The target is AWC07_24835, a small UPF0434-family protein from Mycobacteriaceae. Its site is a largely hydrophobic surface formed by an N-terminal helix, neighbouring strands and a loop.

Target sequence: MIDDKLLNILVCPVDQGPLLLVSSPDGPVLYNPRLRRAYRIEDGIPVLLVDQARDVGDDEHARFTAPGHPADPR

Starting nanobody: EVQLVESGGGLVQPGRSLTLSCAASGFPFRLYIMGWYRQAPGKQRELVAAIAGGRTVYADSVKGRFTISRDNAKNSIYLQMNSLRPEDTALYYCAAIRIPDDDPYWGQGTQVTVSS

The predicted pose of the binder on its target:
């Protein structure tokens, strides 16, 4: 798993805020819980591009922010 | 094919400076977390510095002395190492860091030796 120091330098390209590393059925993603936007990780590359984000609905948001979710940031 | 080629290592006296360079090819350079790691004999490889999207992080042991920089036009990163100490002696590796498993693409390494 990635070092927390390294995870902390990845920020959302929209609001420059922190991202959560979370699991999804399609693999890990970087999630902005404030804007409800997820950025995919493609072959190990965080695709942190504004036009590549996807919107996250209420059910998925709840899963991504639930306590004990894998890869939950500290 | 991913390639990372380090240069700039050498033997220097304590208190002097070196600049390491790493030229990268074969991947979308500007999206990767790029970093420098080092490994001294008998020790684990450790992160020295990393850079992504204009943000940087440093190991505590090098803060204030080392500076990582990135030139996306040249697909290169640099490590400016000032006030070198004998404990900075190590093989220095350029890395293109992959997430989530932190399984970097590695260069061959460039040796830095700080000795009187």
């Amino acid at each position: 798993m990635i070092d927390d120091k390294l995870l902390n330098i990845l920020v959302c390209p929209v609001d420059q805020g922190p991202l959560l590393l979370v699991s999804s059925p399609d693999g890990p993603v970087l999630y902005n819980p404030r804007l409800r936007r997820a950025y995919r990780i493609e072959d190990g590359i965080p695709v942190l591009l504004v036009d590549q984000a996807r919107d996250v609905g209420d059910d998925e948001h709840a899963r991504f922010t639930a306590p004990g979710h894998p890869a939950d940031p500290r | 094919e991913v390639q990372l080629v380090e240069s700039g290592g050498g033997l220097v006296q304590p208190g002097r400076s070196l600049t390491l360079s790493c030229a990268a090819s074969g991947f979308p350079f500007r999206l990767y977390i790029m970093g420098w790691y080092r490994q001294a004999p008998g020790k684990q490889r450790e992160l020295v510095a990393a850079i992504a999207g204009g943000r940087t992080v440093y190991a505590d042991s090098v803060k204030g002395r080392f500076t990582i920089s990135r030139d996306n036009a040249k697909n290169s990163i640099y490590l400016q190492m000032n006030s070198l100490r004998p404990e900075d002696t190590a093989l220095y590796y350029c890395a293109a860091i992959r997430i989530p498993d932190d399984d970097p693409y590695w260069g061959q390494g460039t040796q830095v030796t700080v000795s009187s």

Numbering runs sequentially along each chain, with no antibody scheme. Initially, the binder's CDR1 rests against target I45 and L49, CDR2 lies by helix residues K5 and I9, and CDR3 spans the surface from I2 to I41, G44 and P46. All structures and binding effects here come from computation, not measurement. Each mutant is made from the template, the best design so far.

## Mutant 1: I99Q/P100I

Introducing I99Q/P100I greatly decreases predicted affinity. In the template, I99 sits against target I2, I41 and P46, while the backbones of I99 and P100 hydrogen-bond to target G44 and I2, respectively. The mutant cannot be placed reliably. Burying a polar glutamine may be costly, but losing the proline could matter too.

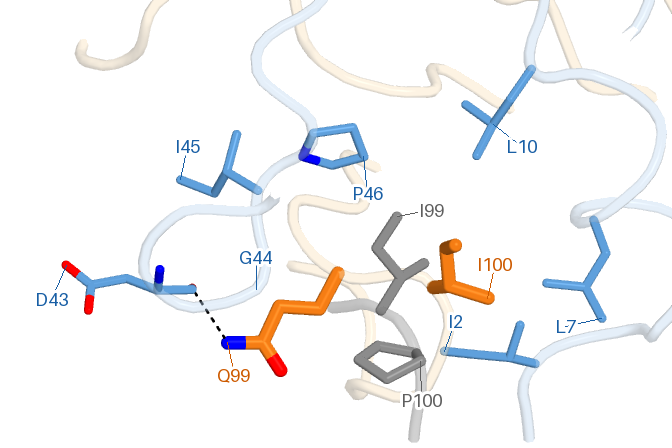
I99Q/P100I near target I2, G44 and P46, with old side chains gray, new ones orange and target residues blue. The close-ups each come from a single predicted structure, whose polar contacts are dashed; only those that persist from model to model count as bonds in the text.

## Mutant 2: P100Y

P100Y, placed in the template, leaves modelled binding about where it was. The tyrosine keeps proline's contact with target P28 and reaches M1, L21 and I41. However, the backbone bond to target I2 goes, and binder L31 leaves target I45. Gains and losses may cancel, and the template stands.

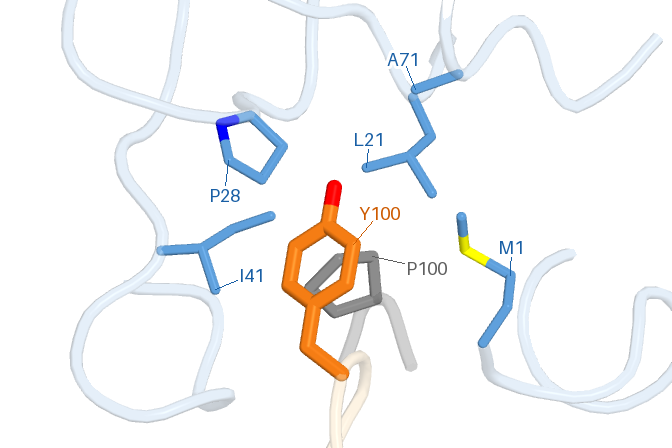
P100Y beside target M1, L21, P28 and I41.

## Mutant 3: V57E/I99H

The predicted effect of V57E/I99H is weaker binding. The template's V57 touches target K5 and I9, but the mutant has no dependable pose for comparison. A polar residue again replaces I99, which suggests that its surroundings prefer hydrocarbon, although neither change is isolated.

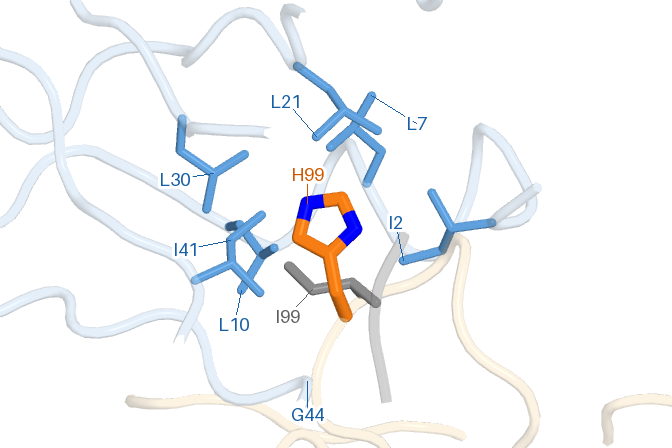
I99H laid onto the template's pose, among target I2, L10, I41 and G44.

## Mutant 4: P28M/I33V/P100F/D102F

P28M/I33V/P100F/D102F has essentially no effect on predicted binding. Binder M28 loses target I45, and the smaller V33 only grazes L10. F100 trades target I2 and P28 for L21 and I41, while F102 gives up aspartate's contacts with M1 and I2 without finding a stable partner. The set is not kept.

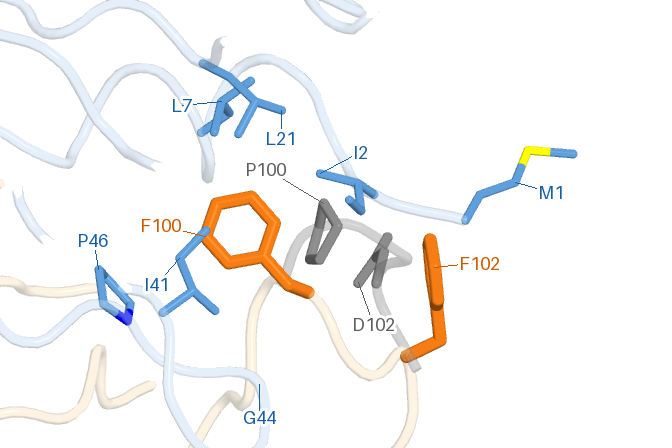
P100F and D102F with target M1, I2, L21 and I41.

## Mutant 5: L31V/R98Y

In silico, L31V/R98Y should lower affinity sharply. In the template, L31 leans on target I45 and L49, and R98 on G44. Both changes could disturb the fit to this loop, but with no trustworthy pose the cause stays open.

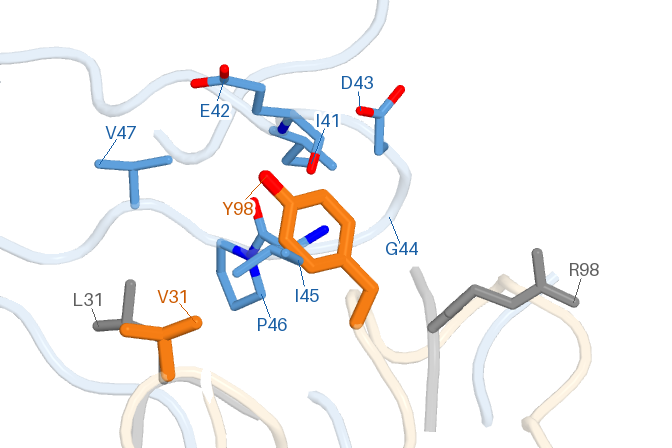
L31V/R98Y overlaid on the template's pose, beside target D43, G44 and I45.

## Mutant 6: D102F

Introducing D102F alone increases predicted affinity. The aspartate lay against target M1 and I2, whereas the ring settles among I2, L6 and L7, a nonpolar patch that plausibly suits it better than a charge. Binder I33 gains target I9, L47 gains D3, and R55 hydrogen-bonds to the N8 backbone, though I99 loses I2. The same change found no steady contact in mutant 4, so its neighbours seem to matter. This becomes the template.

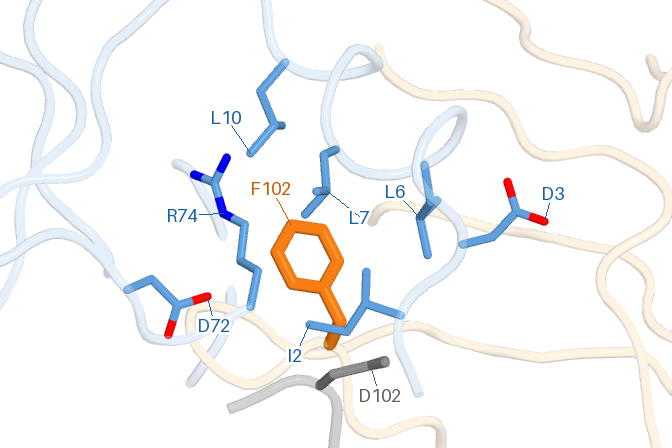
D102F with target I2, L6 and L7.

## Mutant 7: Y58F

In the new template, Y58F leaves computed binding much as it was. Either ring only brushes target K5, so the hydroxyl appears to contribute little. The tyrosine stays.

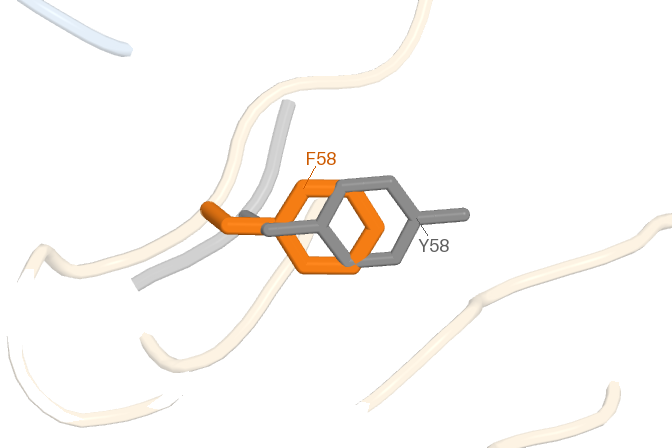
Y58F, with no target residue near enough to draw.

## Mutant 8: A50Y/Y58W/R98Q/I99L

The computed effect of A50Y/Y58W/R98Q/I99L is much weaker binding. Binder Y50 presses on target K5 and L6, where alanine hardly reached the helix, and W58 makes a backbone hydrogen bond to K5. Q98 nearly loses target G44, while L99 preserves isoleucine's contacts. The contacts do not explain so large a drop. Crowding at the helix is possible, as is a cost for removing R98, which mutant 5 also lacks.

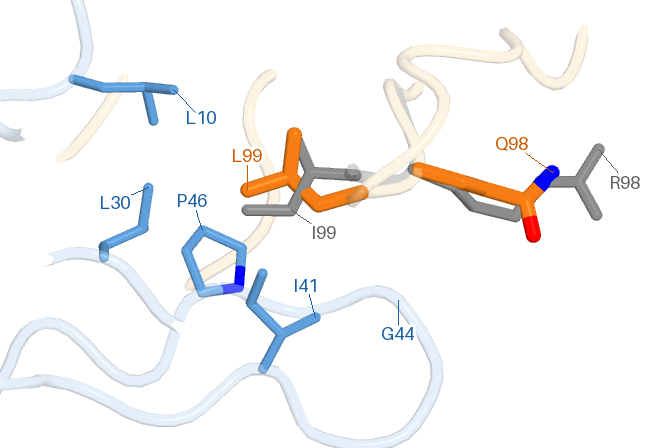
I99L and R98Q near target L10, I41, G44 and P46.

## Mutant 9: I97L/F102D

I97L/F102D greatly weakens predicted binding. The template's I97 touches target L6, and its F102 covers I2, L6 and L7; the mutant has no convincing pose. Returning a charge to that patch undoes the change of mutant 6 and probably explains part of the loss. The share due to I97L is unknown.

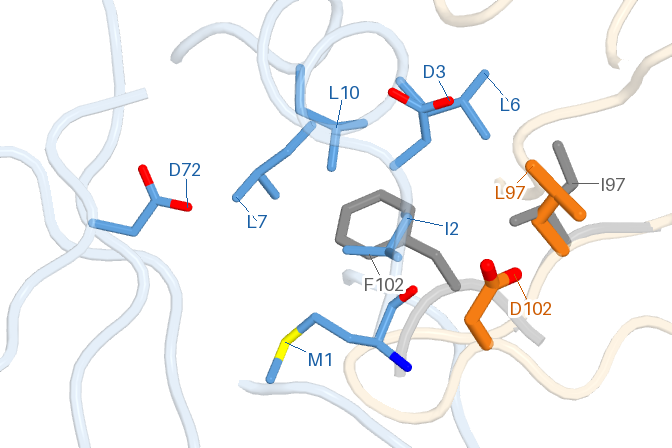
I97L/F102D beside target I2, L6 and L7.

## Mutant 10: A52L/V57D

By computation, A52L/V57D should raise affinity. Binder L52 keeps alanine's contact with target I9 and extends to L10. D57 gives up target I9 but stays against K5 and hydrogen-bonds to N8, polar neighbours that should suit a carboxylate. Elsewhere, binder L47 gains target K5 and I33 loses I9. Either change could be responsible, and both enter the template.

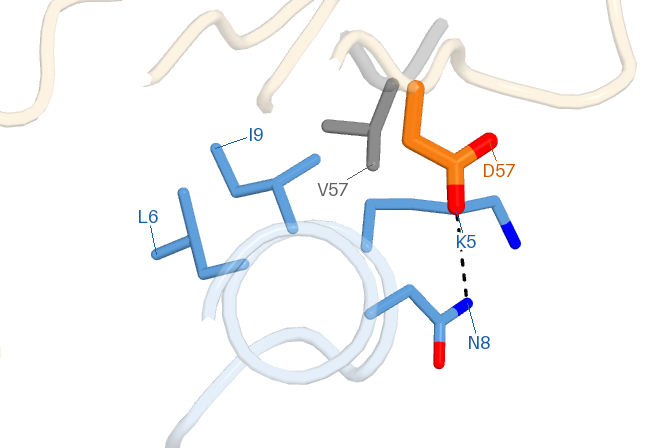
V57D alongside target K5, N8 and I9.

## Mutant 11: I99L

Introducing I99L leaves predicted affinity roughly unchanged. Leucine retains target I41, P46 and the backbone bond to G44 and adds L10, while binder P100 loses I41. The pocket seems to accept either aliphatic shape, making I99L an unlikely sole cause of the drop in mutant 8. It is not adopted here.

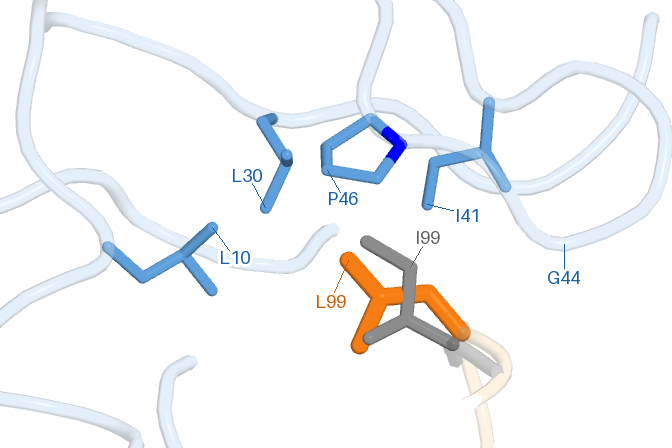
I99L among target L10, I41, G44 and P46.

## Mutant 12: L31R/I33V/G53N/I99L

L31R/I33V/G53N/I99L, placed in the template, shifts modelled binding favorably. Binder R31 keeps target I45 but not L49, V33 eases off P46, and N53 just reaches L48. L99 again adds target L10, which binder L52 loses. The unchanged binder Y32 now hydrogen-bonds to the backbone of target D43, which may help. Since I99L alone made little difference, the gain presumably needs at least one of the other changes. All four are carried forward.

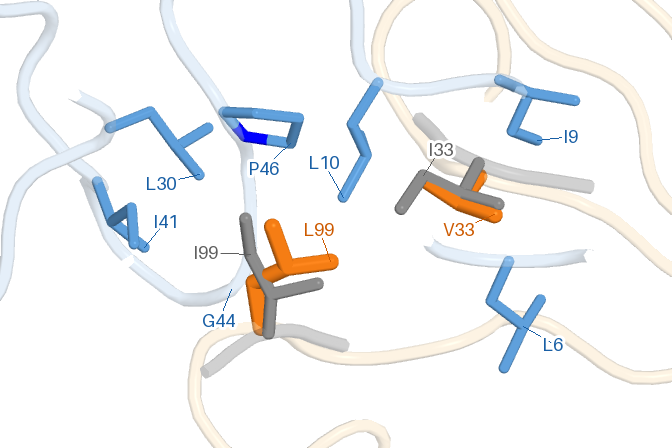
I99L and I33V with target L6, I9, L10, I41 and P46.

## Mutant 13: P100G

With P100G, binding is expected to get far weaker. Proline nestles against target L21, P28 and I41, whereas glycine only skims P28. Losses spread further: binder P28 leaves target I45, Y32 loses its bond to D43, and framework D60 loses the salt bridge it now makes to target K5. Less nonpolar surface and a looser CDR3 may together unsettle the pose.

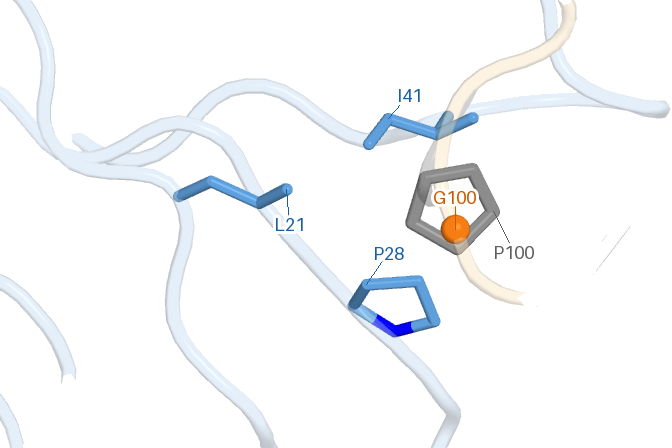
P100G facing target L21, P28 and I41.

## Mutant 14: R55I

R55I has little effect on computed binding. Isoleucine keeps arginine's contacts with target I9 and V11 but loses the hydrogen bond to the N8 backbone. That bond may be dispensable, or offset by nonpolar packing. The template keeps R55.

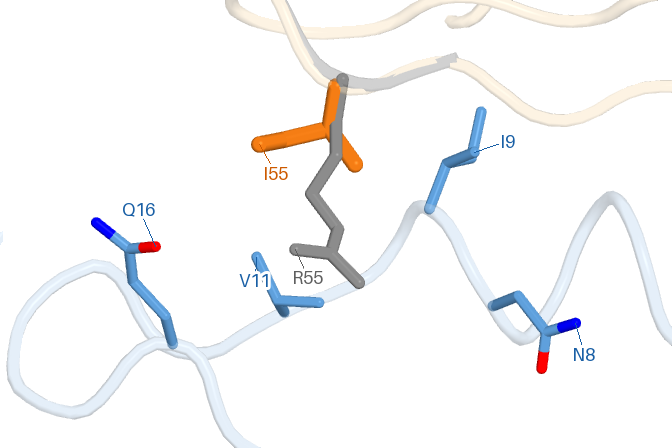
R55I near target N8, I9 and V11.

## Mutant 15: Y32L

In silico, Y32L should lower affinity. Leucine still touches target I45 but has no hydroxyl to offer the D43 backbone. Binder R31 also loses target I45, P100 loses I41 and D60 its bridge to K5, although L99 gains L30. The tyrosine may therefore help position the binder as a whole.

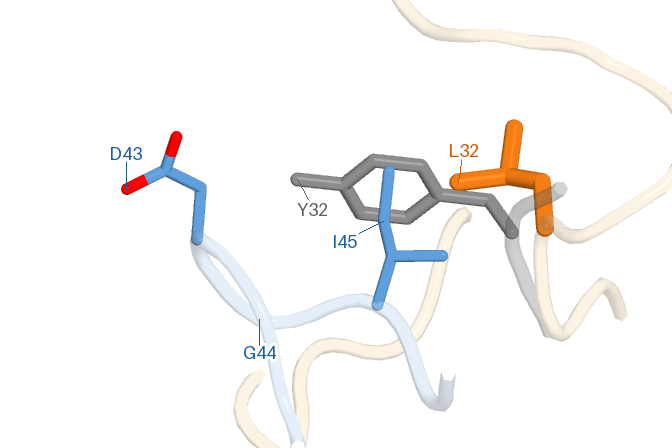
Y32L against target D43, G44 and I45.

## Mutant 16: P100M

Introducing P100M sharply decreases predicted affinity. Methionine holds target L21 and P28 but not I41, and the same distant contacts vanish as with glycine. Binder L99 and F102 now lean on target G44, and F102 on D43, suggesting a rearranged CDR3. Aromatic residues were tolerated here in the starting design, so a ring may fit better than a flexible chain, though the templates differ.

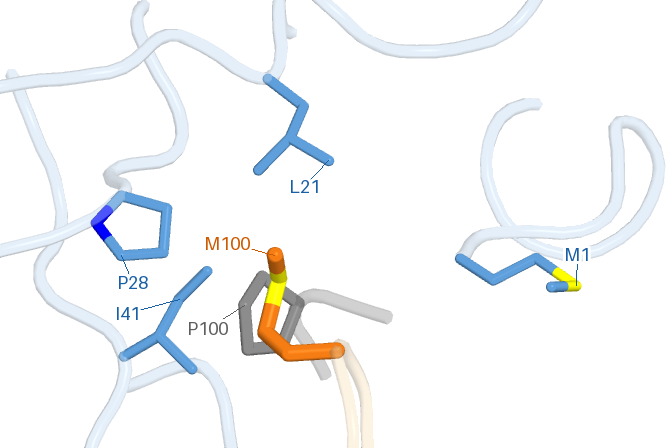
P100M with target M1, L21, P28 and I41.

## The final design

The best design is mutant 12, carrying L31R/I33V/A52L/G53N/V57D/I99L/D102F. It is predicted to bind far better than the start, with moderate confidence in the modelled interface.

Final sequence: EVQLVESGGGLVQPGRSLTLSCAASGFPFRRYVMGWYRQAPGKQRELVAAILNGRTDYADSVKGRFTISRDNAKNSIYLQMNSLRPEDTALYYCAAIRLPDFDPYWGQGTQVTVSS

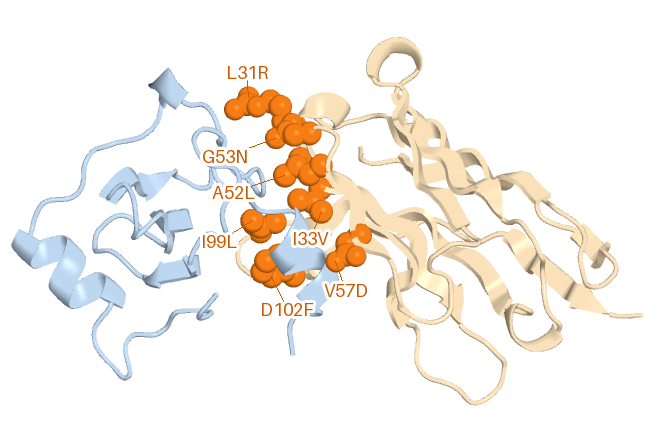
The final complex, with the target pale blue, the binder pale orange and side chains that differ from the start as orange spheres.

## What this target wants

The predictions favor a hydrophobic CDR3 tip. Phenylalanine at binder position 102, the only change to help on its own, covers target I2, L6, L7 and L10. Isoleucine or leucine at 99 sits by target I41 and P46, its backbone bonded to G44, and proline at 100 fits target L21, P28 and I41.

Around this core, they favor mixed polar and nonpolar contacts. Binder Y32 bonds to target D43 and joins binder P28 and R31 on I45. Along the helix, the favored arrangement has leucines at binder 47 and 52, arginine or isoleucine at 55, and acidic D57 and D60 facing target N8 and K5.

The predictions argue against aspartate at binder 102, glycine or methionine at 100, and leucine at 32. Polar residues at 99, replacement of R98, and extra bulk at 50 and 58 also look risky, though these were tried only alongside other changes.